A binder for this site has to cover a greasy surface without ignoring the charges around it. The target is the C-terminal domain of the type III secretion ATPase EscN from Spirochaetota. Its helices present leucine, isoleucine, valine and methionine side chains, bordered by arginine and glutamate, with polar loop residues nearby. Greasy side chains must therefore fit closely, and charged ones must meet their opposites.

The binder is a 63-residue minibinder that lays two helices on this surface. The structures are models, and every verdict on binding is likewise computed, from how a structure prediction model scored the interface, not measured. A mutant's mutations carried forward only when predicted to be beneficial; otherwise the working design stayed as it was.

Target sequence: MTGPVTQKAMGILRRLVATYEESEDMINIGAYVKGSNPAIDEAISKRQAIEEFLIQAVEEQSTTVETLRRLGEIAGLSIPSAEIGAYDHGSMAVVLGAGLTSP

Starting design: PLSPEEAEKLAAKLVKILKKKVKKILKEEEKKGKKNTKEKKERIKERIKKLASILVPIFAAVA

Predicted structure:
């Protein structure tokens, strides 16, 4: 039970991570020319923000709400409080239960 | 929209990115003469597990 802005943000984040991974070897050896692919340029730009978020989340032990908001900001979206509140009202517990029992 | 498998993969990829970054940071600190105790490393591992417990279900539930 995830709001539409949250779903869009997660999809954008997935694309950014996947694009970077597909290009990582080329980026690492310096073979990638900036400006050649807008998707790769964006993925490179956002990778630093993703890494910084993850480190800060570990150091600060971010809550689920803070984690969602920061991920949304990385994706360039402001997740509405109404969507975040749904995660707080036991929807997160139901969602976590479903995710924890399986991939 | 993300499938359940794609959502779970994303959470796992973020955890992997985090683990690689932590390893690099600790290695660079050791090159500068800082000592990273077993207690510090274990505390970091526990915090990574806690973050993973938040991320994996969040992304898996998007599906």
């Amino acid at each position: 039970m995830t709001g539409p802005v949250t779903q869009k943000a997660m999809g954008i984040l997935r694309r950014l991570v996947a694009t970077y991974e597909e290009s990582e070897d080329m980026i690492n050896i310096g073979a990638y020319v900036k400006g050649s692919n807008p998707a790769i340029d964006e993925a490179i730009s956002k990778r630093q923000a993703i890494e910084e978020f993850l480190i800060q989340a570990v150091e600060e032990q971010s809550t689920t709400v803070e984690t969602l908001r920061r991920l949304g900001e990385i994706a360039g979206l402001s997740i509405p409080s109404a969507e975040i509140g749904a995660y707080d009202h036991g929807s997160m517990a139901v969602v976590l239960g479903a995710g924890l029992t399986s991939p | 929209p993300l499938s359940p498998e794609e959502a779970e993969k994303l959470a796992a990829k973020l955890v992997k990115i985090l683990k690689k970054k932590v390893k690099k940071i600790l290695k660079e600190e050791e090159k500068k003469g800082k000592k990273n105790t077993k207690e510090k490393k274990e505390r970091i591992k526990e915090r990574i597990k806690k973050l993973a417990s938040i991320l994996v279900p969040i992304f898996a539930a998007v599906a």

In the starting model, binder helix 1 set L10, L14, I17, L18 and I25 along the target's V17, L54, I55 and V58, while K13 and K21 formed salt bridges with the target's E21 and E51. Helix 2 placed I54, I58, F59 and V62 near the target's T64, T67, L68, L71 and M10.

## Mutant 1: L2M, L10V, L18E, I48L

This mutant changed L to M at position 2, L to V at 10, L to E at 18 and I to L at 48. It was predicted to be deleterious. M2 still packed on the target's R14, but V10 lost the target's V17, and E18 kept L54 while losing I55 and V58. K20 gained a salt bridge with the target's E24. A likely factor is the charge that E18 brought to a greasy patch, though the four mutations were not separated.

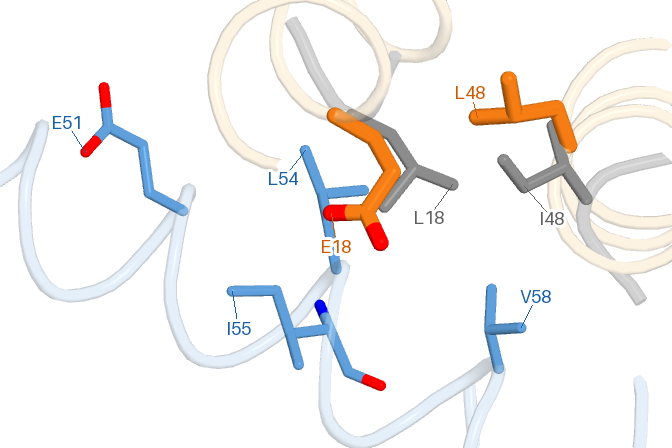
Close-up of L18E and I48L near the target's L54, I55 and V58, with the old side chain gray, the new one orange and target residues blue. In every panel, a dashed line is a polar contact in that particular model; only those that persist from model to model count as bonds in the text.

## Mutant 2: P57S, V62A

Here P became S at position 57 and V became A at 62, both late in helix 2. The pair was predicted to improve binding, and both mutations joined the working design. Contacts do not explain the gain: A62 only grazed the target's T2, Q7 and M10, where V62 had packed on Q7 and M10, and residue 57 was peripheral throughout. Proline fits poorly inside a helix, so its removal may have helped.

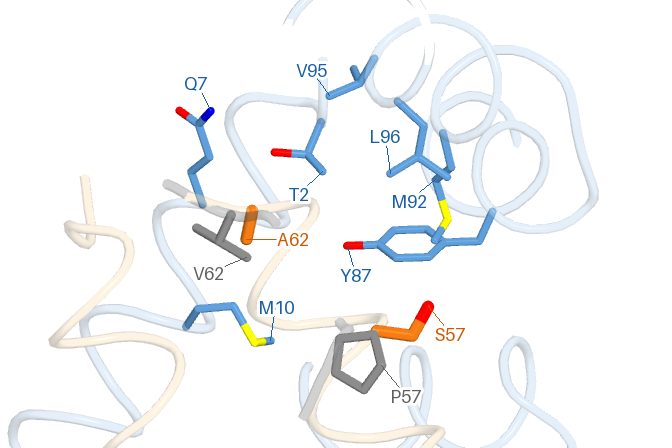
Close-up of V62A and P57S near the target's Q7, M10 and Y87.

## Mutant 3: K38P

The single mutation was K to P at position 38, early in helix 2. It was computed to be neutral. Neither side chain had a steady contact with the target, which probably explains why the swap mattered so little.

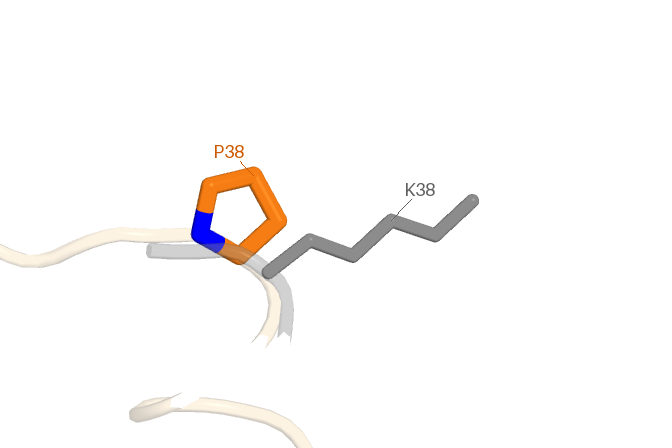
Close-up of K38P, with no target residue close enough to be drawn.

## Mutant 4: A52G

A was changed to G at position 52, in the middle of helix 2. The prediction was again no real change. A52 made no steady target contact and neither did G52, so the interface had little to lose. Any extra helix flexibility from glycine did not register.

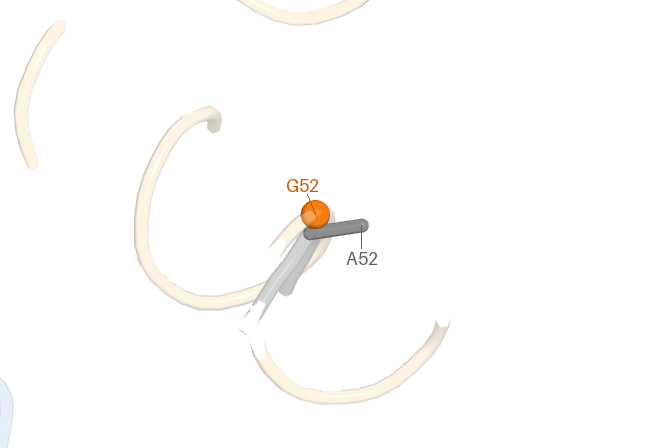
Close-up of A52G, with no target residue close enough to be drawn.

## Mutant 5: I17D, F59Y

This mutant paired I to D at position 17 with F to Y at 59. A large predicted loss followed. In the working design I17 packed on the target's R47 and L54, and F59 on its M10 and L71. The model could not place the mutant reliably, so there are no new contacts to interpret and no way to divide the blame.

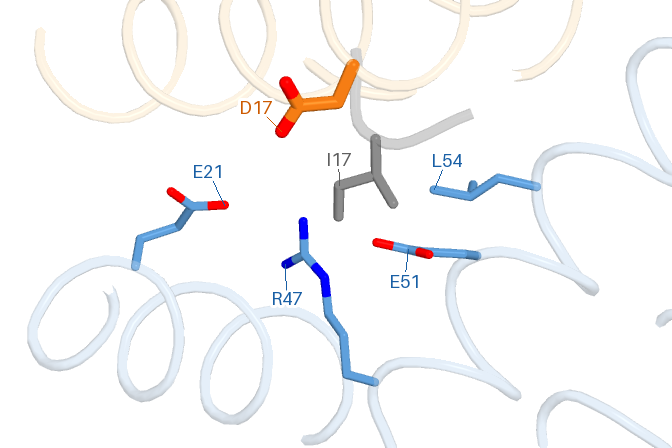
Close-up of I17D near the target's R47, E51 and L54.

## Mutant 6: L10A, L55M

L was replaced by A at position 10 and by M at 55. Together they were computed to be unfavorable. A10 kept the target's R14 but lost V17, while M55 gained M10. The binder also shifted: L14 and I17 moved onto the target's V17, but E6 lost its salt bridge with R14. Alanine is probably too small to fill the space L10 had occupied, although M55 may share responsibility.

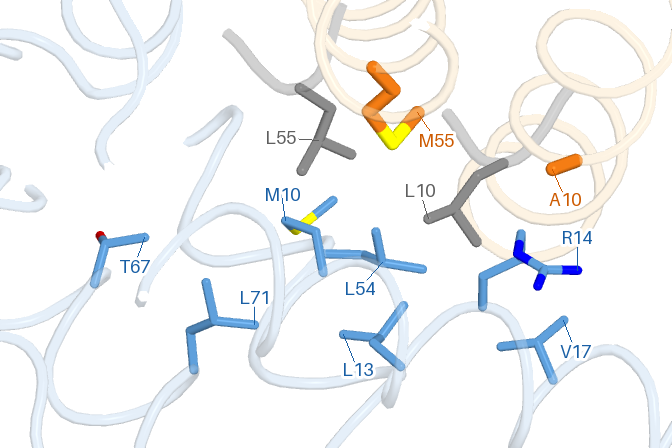
Close-up of L10A and L55M near the target's M10, R14, V17 and L54.

## Mutant 7: L2Y, I17E

Position 2 went from L to Y, and position 17 from I to E. The combination was predicted to be neutral. Y2 kept the target's R14 but lost M10. E17 gave up R47 and L54 to sit against E51, with E24 also near, an awkward meeting of like charges. The E6 salt bridge with R14 was lost too. New contacts from L14 to the target's I50 and from I48 to its V58 may have offset these costs.

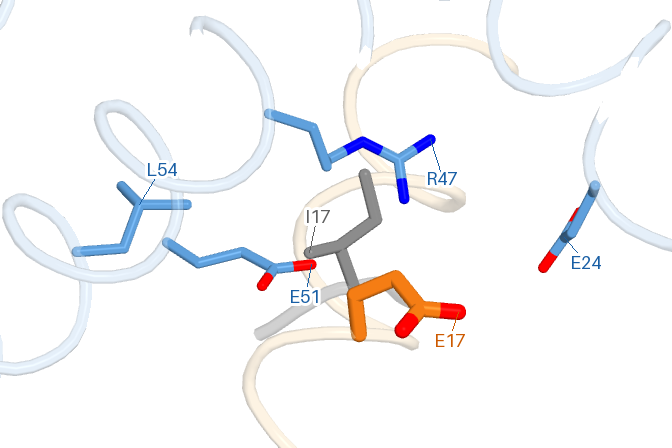
Close-up of I17E near the target's E24, R47, E51 and L54.

## Mutant 8: I58W

I was changed to W at position 58, on the target-facing side of helix 2. Alone, this mutation was predicted to impair binding. W58 reached more of the target, adding T6, M10, L71 and M92, but lost T64, T67 and the backbone H-bond to Y87. Its neighbor I54 also left T64 and T67, and F59 left L71. The indole's bulk probably displaced contacts that had fitted well.

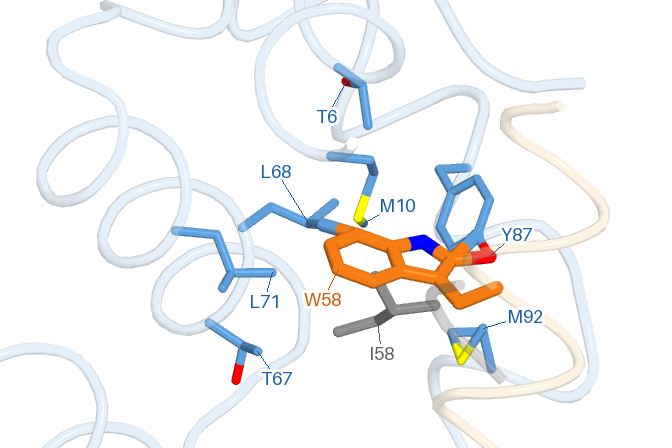
Close-up of I58W near the target's M10, L68, L71 and Y87.

## Mutant 9: L2F, L10I, K20L, I25L

Four mutations came together: L to F at position 2, L to I at 10, K to L at 20 and I to L at 25. Their net effect was computed to be neutral. F2 held the target's M10 and R14 and added G11, I10 kept R14 and V17, and L25 stayed on I55. K20 had only brushed E24. Three of the swaps exchanged one greasy side chain for another, which likely kept the interface much as it was.

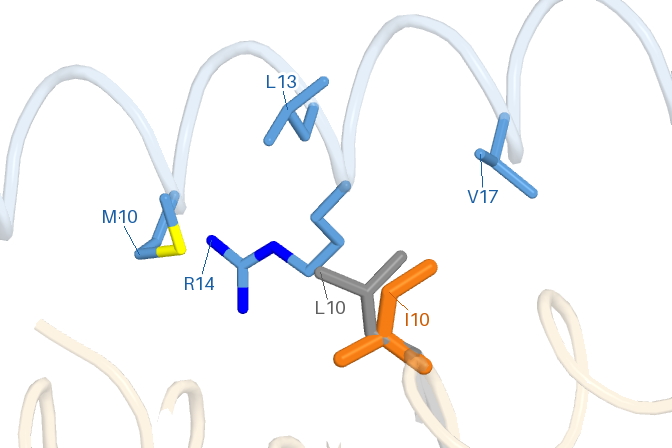
Close-up of L10I near the target's M10, R14 and V17.

## Mutant 10: I25T, I54L, I58E, A62L

This mutant combined I to T at position 25, I to L at 54, I to E at 58 and A to L at 62. It was predicted to be strongly deleterious. T25 lost the target's I55, L54 loosened its hold on T64, and E58 kept T64 but lost T67, L68 and Y87. L62 packed on T2 and M10, yet that did not rescue the mutant. Burying a carboxylate among greasy neighbors at 58 is a plausible main cost, but not an isolated one.

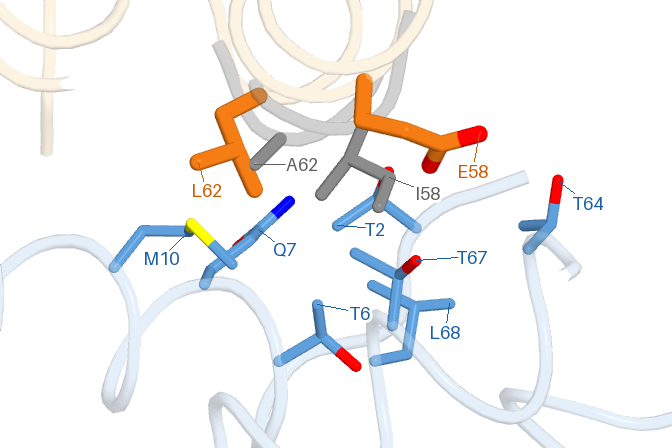
Close-up of I58E and A62L near the target's M10, T64, T67 and L68.

## Mutant 11: L10D, I17V, I54M, A61V

The mutations were L to D at position 10, I to V at 17, I to M at 54 and A to V at 61. The result was a predicted loss. D10 formed a salt bridge with the target's R14 but lost V17, while E6 lost its own bridge to R14. V17 and M54 kept their old contacts and added one each. V61 lost Y87 and its backbone H-bond to T2. The charge at position 10 probably replaced one salt bridge with another, at the expense of greasy contact.

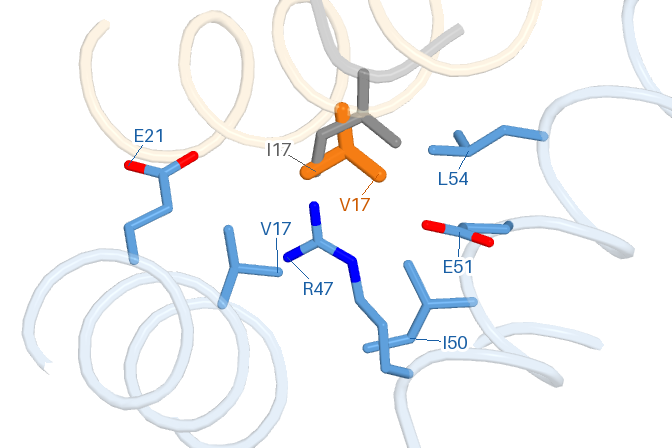
Close-up of I17V near the target's V17, R47, I50 and L54.

## Mutant 12: K13R, I17M

K became R at position 13 and I became M at 17, both in helix 1. Binding was predicted to be essentially unchanged. R13 kept the target's V17 and the salt bridge with E21, as expected when positive charge is preserved. M17 held R47 but exchanged L54 for I50 and E51, and K21 lost its salt bridge with E51.

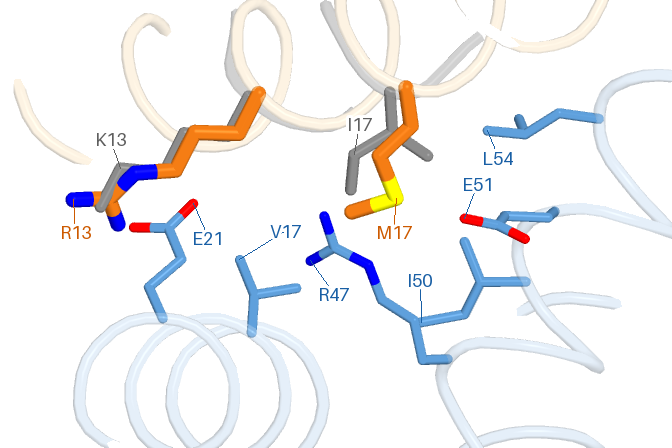
Close-up of I17M and K13R near the target's E21, R47, I50 and L54.

## Mutant 13: E6D, L18A, R47N, F59M

This mutant carried E to D at position 6, L to A at 18, R to N at 47 and F to M at 59. It was computed to be favorable, and all four mutations were carried forward. D6 kept the salt bridge with the target's R14, N47 kept a side-chain H-bond to the backbone of V58, and M59 stayed on M10. A18 touched only L54, but V22 and I48 now packed on V58. The smaller A18 may have let its neighbors settle closer, though no single mutation can be credited.

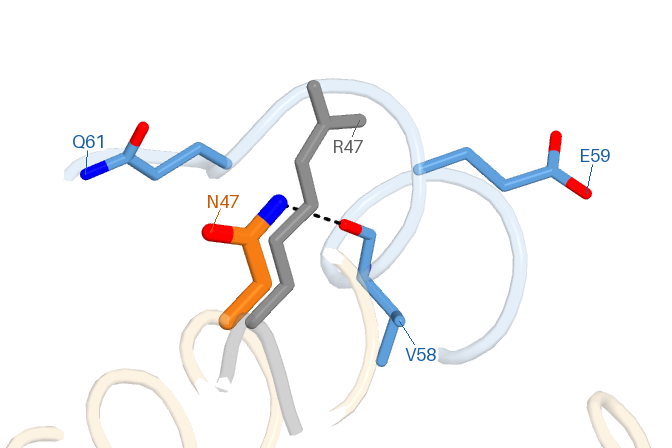
Close-up of R47N near the target's V58, E59 and Q61.

## Mutant 14: L10F, V22A, L55Y, A61T

L was changed to F at position 10, V to A at 22, L to Y at 55 and A to T at 61. The set was predicted to be badly deleterious. F10 kept the target's R14 and V17, but A22 lost V58, T61 lost T2 and Y87, and the D6 salt bridge with R14 disappeared. The binder shifted, bringing Y55 against F53 and L54. The larger rings at 10 and 55 may have forced that shift.

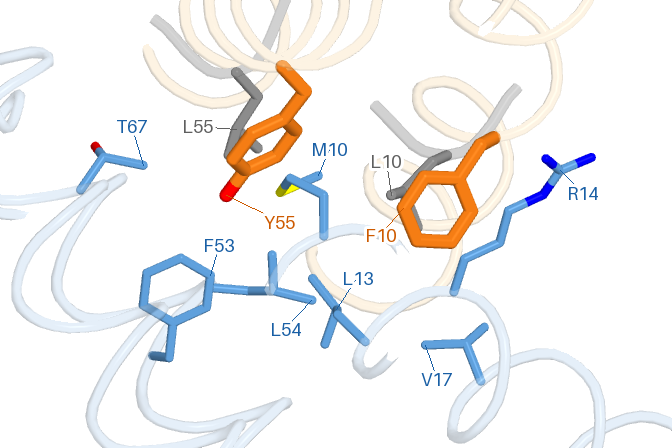
Close-up of L10F and L55Y near the target's R14, V17, F53 and L54.

## Mutant 15: N47E, L55A, I58Y, A61S

Helix 2 took four mutations: N to E at position 47, L to A at 55, I to Y at 58 and A to S at 61. A severe loss was predicted. The working design had used N47 on the target's V58 and Q61, I58 on T64, T67, L68 and Y87, and A61 on T2 and Y87. The mutant had no reliable modelled placement, so its contacts cannot show which mutation did the damage.

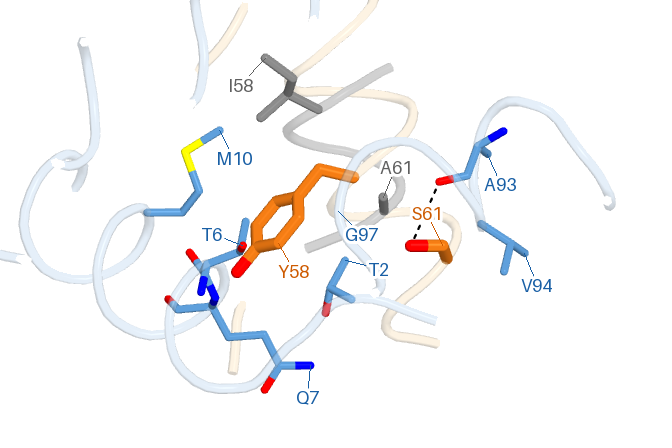
Close-up of I58Y and A61S near the target's T2, T6 and M10.

## Mutant 16: S57A

S gave way to A at position 57. The mutation was predicted to be neutral. Both side chains only skimmed the target's Y87 and M92, so the serine hydroxyl was probably doing little. Nearby, N47 gained an H-bond to Q61 while K50 lost its packing there.

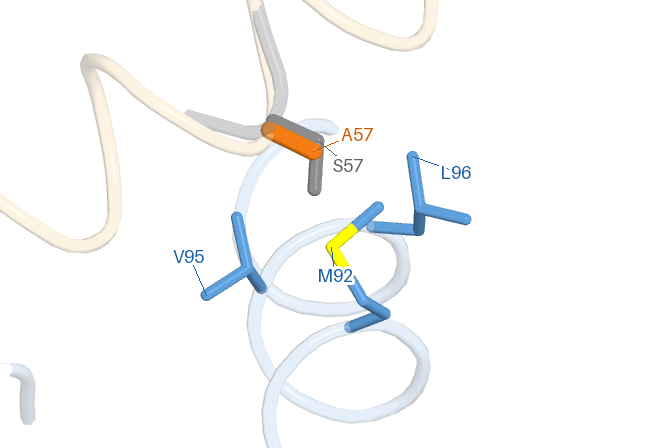
Close-up of S57A near the target's M92, V95 and L96.

## Mutant 17: L2Q, I25H, N47M, K50Y

The mutations were L to Q at position 2, I to H at 25, N to M at 47 and K to Y at 50. Their combined effect was computed to be highly unfavorable. Q2 lost the target's R14, H25 lost I55, and the D6 salt bridge broke. M47 packed on V58, E59 and Q61 but lost the side-chain H-bond to the backbone of V58. Polar groups probably suited the greasy contacts at 2 and 25 poorly.

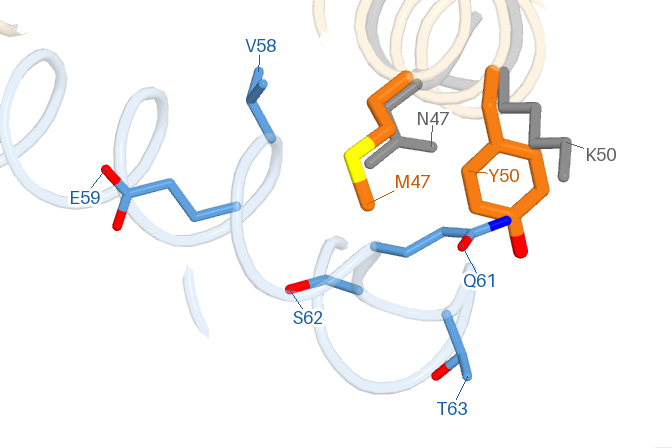
Close-up of N47M and K50Y near the target's V58, E59 and Q61.

## Mutant 18: L2M

Only position 2 changed, from L to M, in the loop before helix 1. The mutation was predicted to be beneficial and entered the working design. M2 kept the target's R14 and added M10, while N47 gained an H-bond to Q61. Methionine's longer, flexible side chain likely helped it reach both residues.

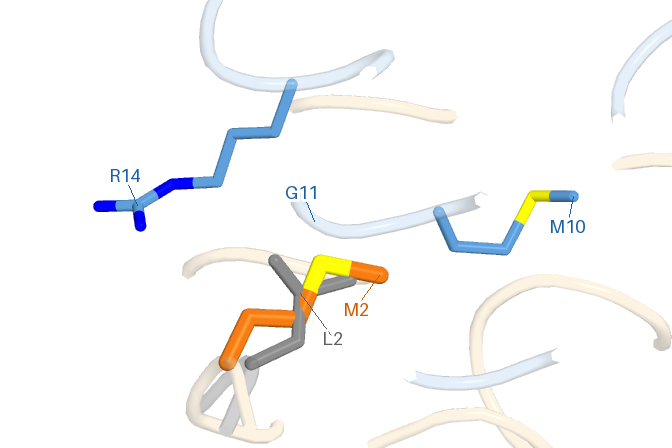
Close-up of L2M near the target's M10, G11 and R14.

## Mutant 19: R43S, K50Y, M59H, A61G

This mutant joined R to S at position 43, K to Y at 50, M to H at 59 and A to G at 61. It was predicted to impair binding severely. Y50 packed on the target's Q61 and H59 stayed on M10, but N47 lost its H-bond to Q61 and A62 lost M10. G61 made backbone H-bonds with M1 and T2 but no longer packed on Y87. Histidine's polarity may suit M10 less well, although the mutations were never separated.

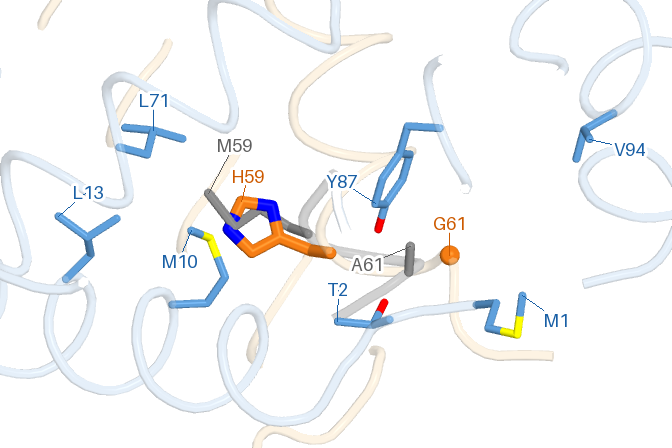
Close-up of A61G and M59H near the target's T2, M10, L71 and Y87.

## The final design

The best design was the one reached with L2M. It also carries E6D, L18A, R47N, P57S, F59M and V62A, and it is predicted to bind far better than the starting design.

Final design: PMSPEDAEKLAAKLVKIAKKKVKKILKEEEKKGKKNTKEKKERIKENIKKLASILVSIMAAAA

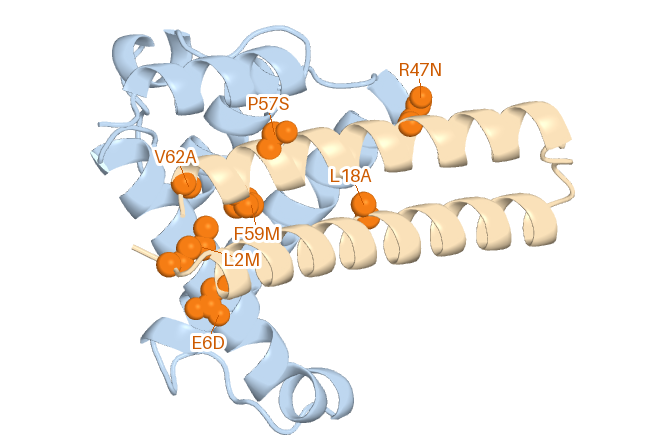
The whole final complex, with the target pale blue, the binder pale orange and the side chains that differ from the start shown as orange spheres.

## What this target wants from a binder

On helix 1, the predictions favor leucine at position 10 against the target's R14 and V17. Isoleucine was tolerated in a combination, while valine, alanine, aspartate and phenylalanine appeared only in losing ones. Position 2 favors methionine, the clearest single gain. Position 25 favors a greasy residue on I55, and position 18 seems to accept a small one. Position 17 was more forgiving than its contacts suggest: methionine and even glutamate appeared in neutral pairs.

Charge should be matched: an acid at 6 for R14, and a base at 13 for E21 and at 21 for E51.

On helix 2, isoleucine at 58 is the best-supported choice, since tryptophan alone was predicted to hurt. Methionine at 59 and alanine at 61 and 62 also look suitable, as does asparagine at 47 for its H-bond to the backbone of V58. These rest on combined mutations, so they are leanings. Positions 38, 52 and 57 tolerated single changes and carry little of the interface.

The things to avoid are polar or charged groups facing the greasy surface at 18, 25 and 58, and extra bulk where the fit is already close.